# An antibody Fv against urease subunit gamma

The target is urease subunit gamma from Pseudomonadota.

Target sequence: MQLTPREFDKLLVYAMADVALKRKAKGLKLNYPEAVAVISAVALDGARAGKTIEEVTQDASAALTKADVMEGVADLIPMVQIEAVFTDGSRLVTVHTPIQ

Starting Fv, numbered sequentially along each chain: VH: QITLKESGPTLVKPTQTLTLTCTVSGFSISGVTLHWIRQPPGKALEWLGVIVFGSIFLYNAAFMSRLTITKDNSKNQVVLTMNNMDPVDTATYYCARDSEDHGGIAYWGQGTLVTVSS VL: DIQMTQSPSSLSASVGDRVTITCKASQDIDDDLAWYQQKPGKAPKLLIYDADNLETGVPDRFSGSGYGTDFTFTISSLQPEDIATYFCQQYVNFHRTFGQGTKLEIK

Predicted starting complex, target first:
Amino acid sequence: MQLTPREFDKLLVYAMADVALKRKAKGLKLNYPEAVAVISAVALDGARAGKTIEEVTQDASAALTKADVMEGVADLIPMVQIEAVFTDGSRLVTVHTPIQ
Amino acid sequence: QITLKESGPTLVKPTQTLTLTCTVSGFSISGVTLHWIRQPPGKALEWLGVIVFGSIFLYNAAFMSRLTITKDNSKNQVVLTMNNMDPVDTATYYCARDSEDHGGIAYWGQGTLVTVSS
Amino acid sequence: DIQMTQSPSSLSASVGDRVTITCKASQDIDDDLAWYQQKPGKAPKLLIYDADNLETGVPDRFSGSGYGTDFTFTISSLQPEDIATYFCQQYVNFHRTFGQGTKLEIK
């Protein structure tokens, strides 16, 4: 089976996010790449589920709090942009200050 | 065989918008981490931003209000757009890619010197 | 941002000397640290990754060590072609930050 570039990129994000969420479930704080992956996966999954870009942006903004991440990580992520496929085509999801 | 090449103007005036294109060969921009990094003359390298796995864009907070990274998968190109250039933005601009095996930046373009003259 | 502080800023040594450069991170970066060589007018060249691993094709006179916040780069026997500026760089996160560089000259 050969994945398209978009399918391959999404798989990498989901795999990384899945590992990160298992760490969070064990009570471990997330590092920078883990936090980015979780936020991004929430956006990708919401777009696939047929949510609007506004709903997806809100969900991604609520995915993690400062308590979920290692000290300093929230300040290192002032913004994340994710290219996601919505029902009406590809859109760029911009999440400002995603960890509060 | 893996190559990255920066192209675009070498002289811009203050307040103008800089557009640089990184054309890659020997790999796809999908599945890799590709950076824009600059170096002012005689100074440290400055990270500007990154595209991760072809779809996640992250920016240096100091530049994010005037900086945009876009891509064109069909052309194997990543584009840097930087608004409101100032003489302090004079630097050599690099596109660069992480190693396949670790987080070190193993592949660098030759760089392009951009001069912002008032 | 994670600040990377290099010492010294410049260094003069003779061929055959052992050269040591240090790098200090403002917070714990585990071993996610690289060392680069940059010659004038050229892009940086990766020498060492994960603090102590030699990149393919790099001579074994180059080495690194450290974990956490304090890192060391060593050239065991300085060669004339090693004249360059050397940088450390952390990659514990995607926002890469670099040391200010150490300019190495031959006496």
């Amino acid at each position: 089976m050969q994945l398209t570039p978009r399918e391959f990129d999404k798989l990498l994000v989901y795999a990384m996010a899945d590992v990160a969420l298992k760490r969070k479930a064990k009570g471990l704080k997330l590092n920078y790449p883990e936090a980015v992956a979780v936020i991004s996966a929430v956006a990708l999954d919401g777009a696939r589920a047929g949510k609007t870009i506004e709903e997806v942006t809100q969900d991604a903004s609520a995915a993690l709090t400062k308590a979920d991440v290692m000290e300093g990580v929230a300040d290192l992520i002032p913004m994340v942009q994710i290219e996601a496929v919505f029902t009406d085509g590809s859109r760029l999801v911009t999440v400002h200050t995603p960890i509060q | 065989q893996i190559t990255l090449k920066e192209s675009g103007p070498t002289l811009v005036k203050p307040t103008q918008t800089l557009t640089l294109t990184c054309t890659v060969s020997g790999f796809s921009i999908s599945g890799v981490t590709l950076h824009w990094i600059r170096q002012p003359p005689g100074k440290a390298l400055e990270w500007l931003g990154v595209i991760v796995f072809g779809s996640i864009f992250l920016y240096n907070a100091a530049f994010m209000s005037r900086l945009t990274i876009t891509k064109d998968n069909s052309k194997n190109q990543v584009v840097l757009t930087m608004n409101n250039m100032d003489p302090v933005d004079t630097a050599t601009y690099y596109c660069a890619r992480d190693s396949e095996d670790h987080g070190g930046i193993a592949y660098w373009g030759q760089g392009t010197l951009v001069t912002v003259s008032s | 941002d994670i600040q990377m502080t290099q010492s010294p800023s410049s260094l003069s040594a003779s061929v055959g000397d052992r050269v040591t450069i240090t790098c200090k991170a403002s917070q714990d970066i585990d071993d996610d640290l690289a060392w680069y060589q940059q010659k004038p007018g050229k892009a940086p060249k990766l020498l060492i990754y994960d603090a102590d691993n030699l990149e393919t094709g790099v001579p074994d006179r180059f080495s690194g060590s450290g974990y956490g916040t304090d890192f060391t780069f060593t050239i065991s026997s300085l060669q004339p072609e090693d004249i360059a500026t050397y940088f450390c760089q952390q990659y514990v996160n995607f926002h890469r930050t670099f040391g200010q560089g150490t300019k190495l000259e031959i006496k």

All structures and binding outcomes here are computational predictions, not measurements.

## The heavy-chain CDR-H2 strand and its neighbours

Trial 1 combines heavy-chain Tyr59 to Lys, light-chain Asn93 to Asp and light-chain Phe94 to Ile: predicted binding worsens sharply. Beforehand, heavy-chain Tyr59 rests on target Met79 and hydrogen bonds to target Gln81, while both light-chain residues lie against target Tyr32. The variant cannot be placed reliably on the target. Losing aromatic surface may matter, but no single mutation can be blamed. The starting Fv remains the working design.

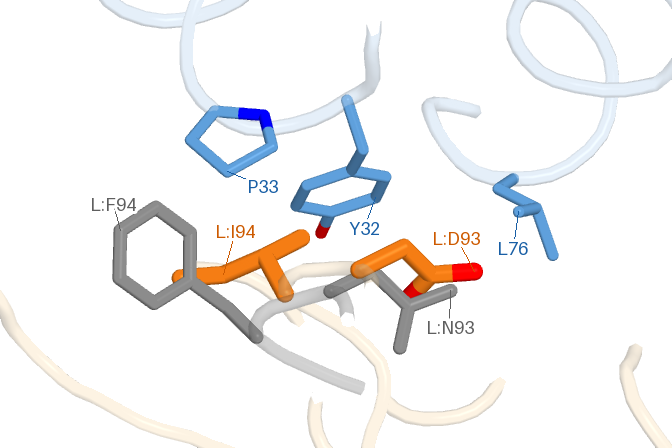
Light-chain Phe94 to Ile and Asn93 to Asp are laid onto the earlier pose near target Tyr32, Pro33 and Leu76, with old side chains gray, new ones orange and target residues blue. The close-ups each come from a single predicted structure, whose polar contacts are dashed; the discussion ignores those that don't recur across predictions.

In trial 2, introducing heavy-chain Gly54 to Glu greatly lowers predicted affinity. The glycine only grazes target Asp9 and Glu83, and the variant has no dependable binding geometry. A carboxylate beside these acids could be repelled, though that inference is limited to this sequence background. The mutation is dropped.

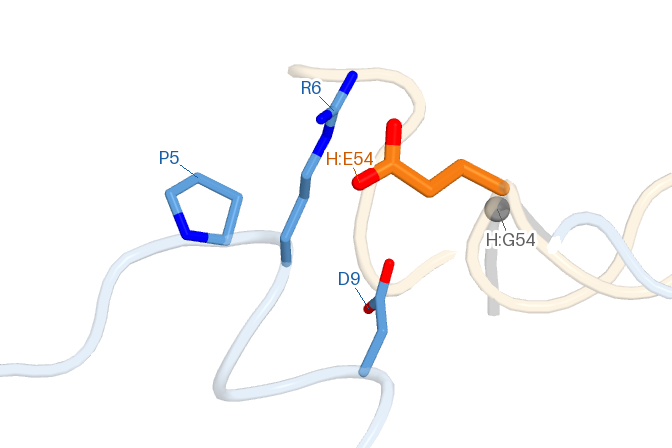
Heavy-chain Gly54 to Glu is shown with target Pro5, Arg6 and Asp9.

Trial 3 changes heavy-chain Ser30 to Arg, heavy-chain Leu58 to Trp and light-chain Phe94 to Pro. Next to the working design, this variant is predicted to bind far worse. The serine hydrogen bonds to target Asp9 and the Pro5 backbone, the leucine nestles among target Tyr32, Val36 and Val80, and the phenylalanine covers target Tyr32 and Pro33. No trustworthy complex emerges afterwards, so crowding by tryptophan and lost packing with proline are only possibilities. None of the mutations is kept.

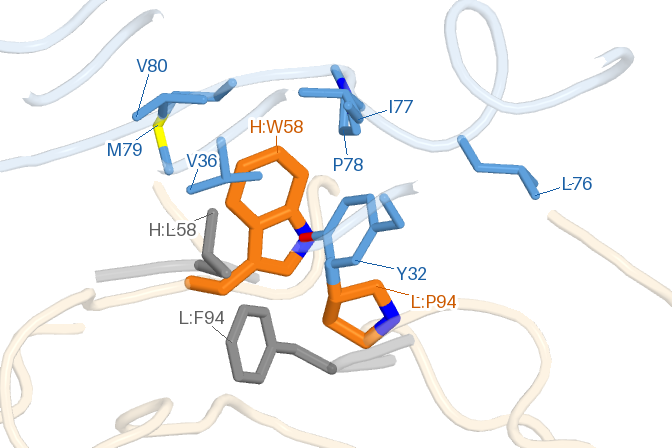
Heavy-chain Leu58 to Trp and light-chain Phe94 to Pro appear with target Tyr32, Val36 and Leu76 through Val80.

Trial 4, heavy-chain Ser55 to Ile, is predicted to bind more tightly than the working design. The serine pairs its backbone with that of target Glu83. Isoleucine preserves this hydrogen bond and adds packing against target Asp9, Lys10, Val13 and Leu44. Its branched hydrocarbon probably fills space against the target helices that the small, polar serine leaves open. Heavy-chain Ile55 joins the working design.

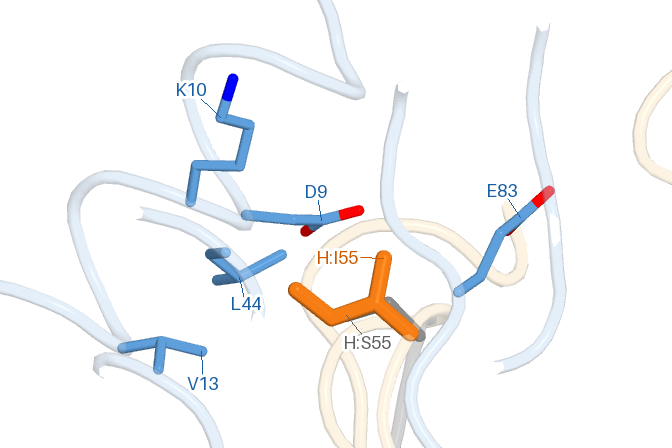
Heavy-chain Ser55 to Ile is shown among target Asp9, Lys10, Val13, Leu44 and Glu83.

In trial 5, with heavy-chain Phe57 to Ile and light-chain Asn93 to Arg, computed binding comes out much weaker. The phenylalanine makes a backbone hydrogen bond with target Gln81 and lies across target Gln81 and Leu92, while the asparagine touches target Tyr32. The variant's placement is uncertain. Isoleucine may cover the strand surface less well than a flat ring, or arginine may fit poorly. Both are discarded.

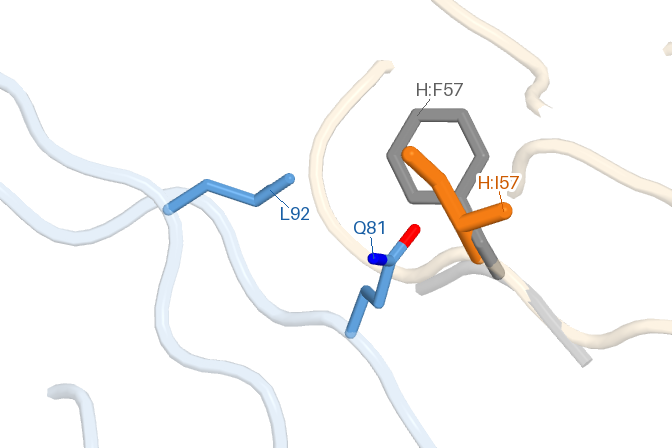
Heavy-chain Phe57 to Ile is shown beside target Gln81 and Leu92.

## Around target Asp9

If heavy-chain Ser30 to Arg is made alone, as in trial 6, binding is expected to be comparable to that of the working design. Arginine still touches target Pro5, but replaces the serine's hydrogen bonds to the Pro5 backbone and target Asp9 with a salt bridge to Asp9. The exchange appears roughly even in this background, and the working design keeps serine.

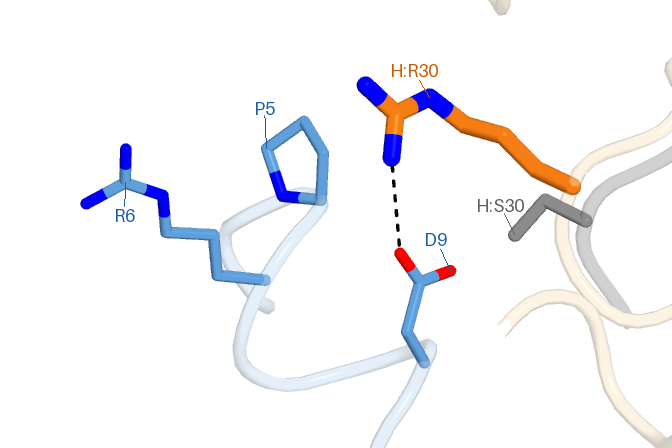
Heavy-chain Ser30 to Arg appears with target Pro5, Arg6 and Asp9.

Trial 7 brings together heavy-chain Gly54 to Glu, light-chain Val92 to Ile and light-chain Asn93 to Val: predicted binding improves. Light-chain Val93 keeps the contact with target Tyr32 and also reaches target Leu76, a natural partner for a nonpolar side chain. Light-chain position 92 shifts from brushing target Pro33 to brushing Tyr32. Heavy-chain Glu54 now presses against target Asp9 despite their like charges. Elsewhere, heavy-chain Ile55 gains contact with target Arg6, heavy-chain Leu58 eases off target Tyr32, and heavy-chain Ala61 and Met64 leave target Pro78.

The glutamate that fared badly in trial 2 is thus accommodated, perhaps because of heavy-chain Ile55 or the light-chain changes, though nothing shows that it helps. All three mutations are carried forward.

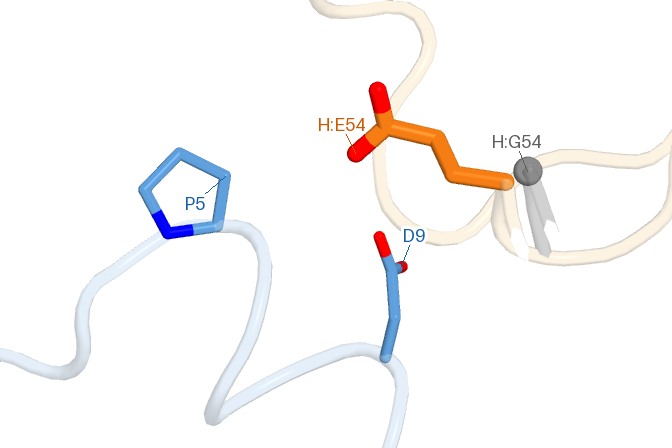
Heavy-chain Gly54 to Glu is shown near target Pro5 and Asp9.

In trial 8, introducing heavy-chain Ser30 to Asn, heavy-chain Phe57 to Asn and light-chain Val93 to Trp lowers modelled affinity steeply. The original residues engage target Pro5 and Asp9, Gln81 and Leu92, and Tyr32 and Leu76, respectively. With these separate patches altered together and no reliable complex to inspect, the cause is unresolved. The working design is unchanged.

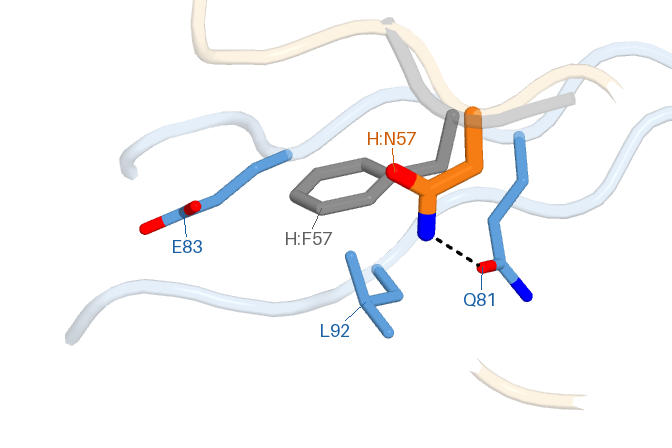
Heavy-chain Phe57 to Asn appears with target Gln81, Glu83 and Leu92.

## The CDR3 loops and target Tyr32

Trial 9 changes light-chain Phe94 to Tyr. Compared with the working design, the variant is predicted to bind better. The ring still lies against target Tyr32, and the backbone of light-chain Tyr94 now hydrogen bonds to that residue. Since this bond does not use the added hydroxyl, the benefit may come from a small adjustment in how the loop sits. The tyrosine is retained.

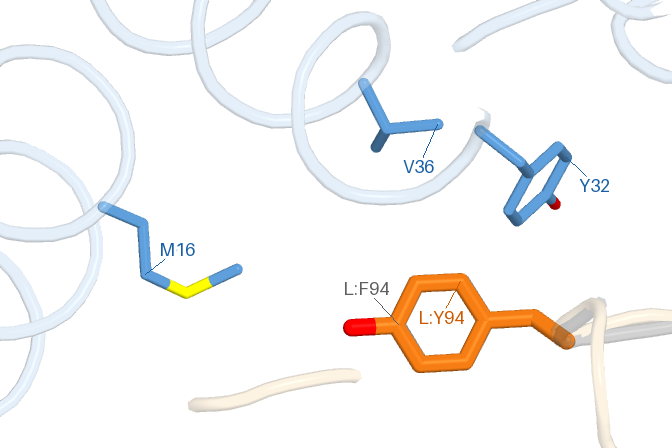
Light-chain Phe94 to Tyr is shown with target Met16, Tyr32 and Val36.

Trial 10, light-chain Val93 to Tyr, is computed to bind far less tightly than the working design. Either side chain contacts target Tyr32 and Leu76, and heavy-chain Ala61 and Met64 even return to target Pro78. The contacts do not explain the loss, although the larger ring might tilt the Fv unfavorably. Valine stays.

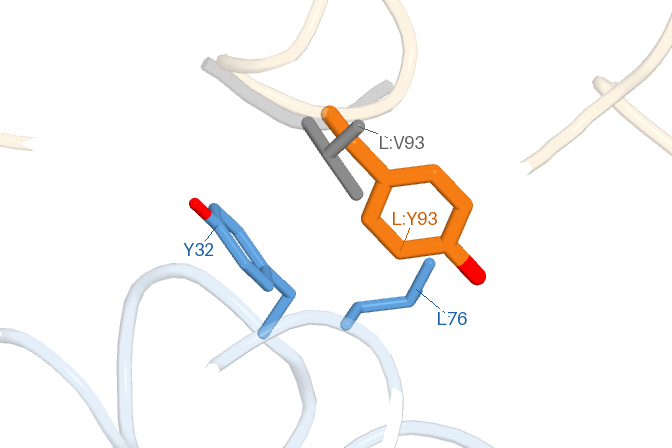
Light-chain Val93 to Tyr is shown beside target Tyr32 and Leu76.

In trial 11, with heavy-chain Asp98 to Gln and light-chain Tyr91 to His, predicted binding comes out stronger. Neither position touches the target consistently, before or after, while heavy-chain Asn73 in the framework gains contact with target Pro5. An indirect effect on loop shape or overall charge is plausible, but the contacts offer no clear explanation, and the two contributions cannot be separated. Both mutations enter the working design.

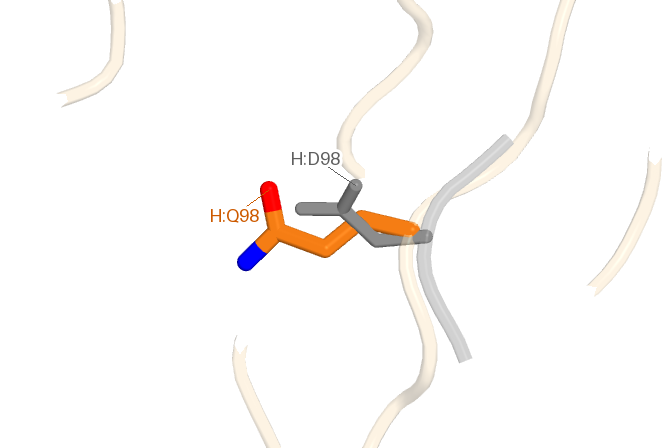
Heavy-chain Asp98 to Gln is shown with no target residue near enough to draw.

## Along the target's first helix

If heavy-chain Glu54 to Ala, heavy-chain Ile55 to Trp and light-chain Val93 to Ile are made together, as in trial 12, binding is expected to be much poorer. The tryptophan keeps the backbone bond to target Glu83 and reaches target Arg6 and Val85, but gives up target Val13. The alanine only skims target Asp9 and Glu83, and the light-chain isoleucine keeps valine's partners.

Meanwhile, heavy-chain Ser30 loses its hydrogen bonds to target Pro5 and Asp9, and heavy-chain Phe53 leaves target Met16. The bulky indole may win its contacts by displacing its neighbours, though it is not tested alone. The variant is set aside.

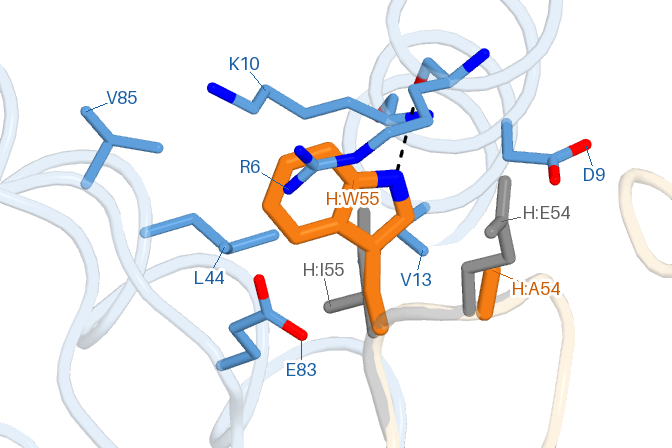
Heavy-chain Ile55 to Trp and Glu54 to Ala appear with target Arg6, Asp9, Lys10, Val13, Leu44, Glu83 and Val85.

Trial 13 applies heavy-chain Ser30 to Arg to the current working design: predicted binding worsens greatly. As in trial 6, the serine's hydrogen bonds disappear and contact with target Pro5 survives, but now no salt bridge to target Asp9 forms. Heavy-chain Phe53, Glu54 and Ile55 also lose their packing against target Met16, Asp9 and Val13, respectively. The mutations adopted since trial 6 apparently leave arginine less able to compensate, and serine stays.

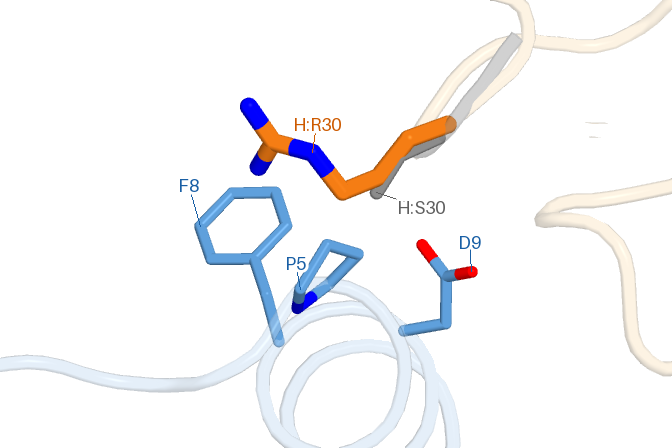
Heavy-chain Ser30 to Arg is shown with target Pro5, Phe8 and Asp9.

## Where the target's helices meet its strands

In trial 14, introducing heavy-chain Phe53 to Arg, Ile56 to Ser and Leu58 to Tyr sharply reduces predicted affinity. The phenylalanine lies on target Asp9, Leu12 and Met16, the isoleucine fits against target Val36 and Ser40, and the leucine by now only brushes target Tyr32 and Met79. No convincing bound arrangement is found for the variant. Putting charged or polar groups on this largely nonpolar surface is a likely cost, and none of the mutations is adopted.

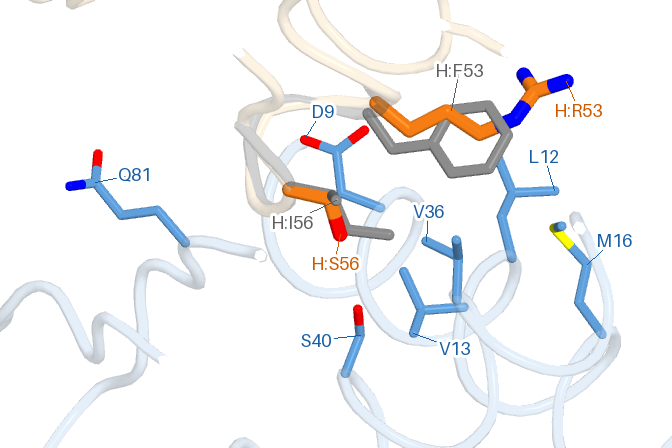
Heavy-chain Phe53 to Arg and Ile56 to Ser are laid onto the earlier pose near target Asp9, Leu12, Val13, Met16, Val36 and Ser40.

Trial 15 changes heavy-chain Ile56 to Phe. Next to the working design, the variant is modelled as binding far worse. Isoleucine sits against target Val36 and Ser40, whereas the phenylalanine variant cannot be positioned with confidence. Both side chains are hydrophobic, which suggests that this site also selects for size and shape. Isoleucine is kept.

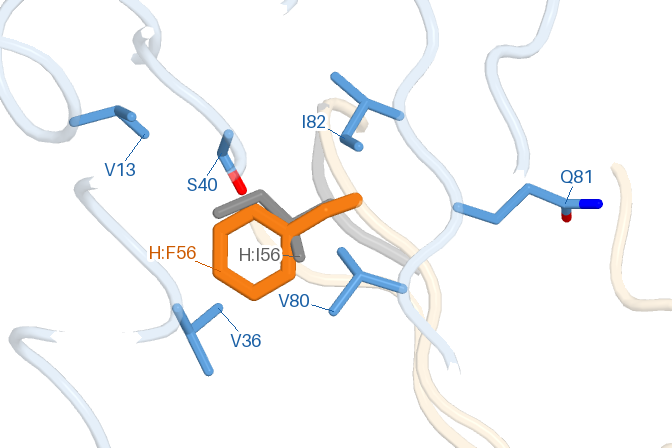
Heavy-chain Ile56 to Phe is shown among target Val13, Val36, Ser40, Val80, Gln81 and Ile82.

Trial 16, pairing heavy-chain Phe57 to Ser with heavy-chain Tyr59 to Leu, is predicted to bind much less tightly than the working design. It removes the rings that cover target Gln81, Leu92 and Met79, and the resulting complex is too uncertain to assign contacts. Serine could in principle keep the backbone bond to target Gln81, so strand pairing probably needs side-chain packing to support it. Neither mutation is carried forward.

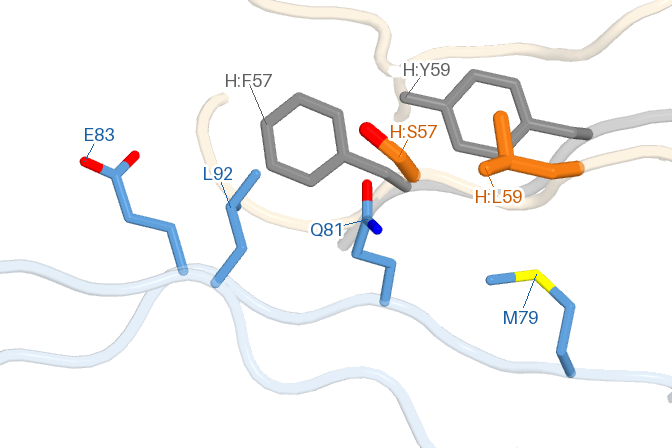
Heavy-chain Phe57 to Ser and Tyr59 to Leu appear with target Met79, Gln81, Glu83 and Leu92.

## The whole interface

The best design overall comes from trial 11 and is predicted to bind far better than the starting Fv. It carries heavy-chain Gly54 to Glu, Ser55 to Ile and Asp98 to Gln, together with light-chain Tyr91 to His, Val92 to Ile, Asn93 to Val and Phe94 to Tyr.

Final Fv: VH: QITLKESGPTLVKPTQTLTLTCTVSGFSISGVTLHWIRQPPGKALEWLGVIVFEIIFLYNAAFMSRLTITKDNSKNQVVLTMNNMDPVDTATYYCARQSEDHGGIAYWGQGTLVTVSS VL: DIQMTQSPSSLSASVGDRVTITCKASQDIDDDLAWYQQKPGKAPKLLIYDADNLETGVPDRFSGSGYGTDFTFTISSLQPEDIATYFCQQHIVYHRTFGQGTKLEIK

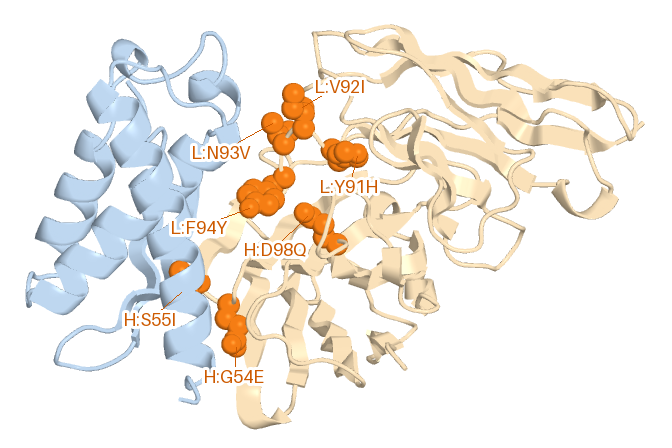
The final complex shows the target in pale blue and the binder in pale orange, with side chains that differ from the start as orange spheres.

The predictions favor a binder whose heavy-chain residues 55 and 57 pair their backbones with target Glu83 and Gln81, supported by well-fitted nonpolar side chains. That means isoleucine at heavy-chain positions 55 and 56 against the target helices, and aromatic rings at heavy-chain positions 53, 57 and 59, although those rings are only ever replaced alongside other mutations. At heavy-chain position 30, they favor a small serine that hydrogen bonds to target Pro5 and Asp9.

On the light chain, they favor a compact valine at position 93 against target Tyr32 and Leu76, and tyrosine at position 94 against target Tyr32. Heavy-chain Glu54 and Gln98 and light-chain His91 and Ile92 are supported only as members of combinations.

The predictions disfavor a large ring at heavy-chain position 56 or light-chain position 93 and, less certainly, tryptophan at heavy-chain position 55 or polar replacements for the contacting aromatics. Charged residues near target Asp9 call for caution, since glutamate at heavy-chain position 54 and arginine at heavy-chain position 30 each fare very differently depending on the rest of the design.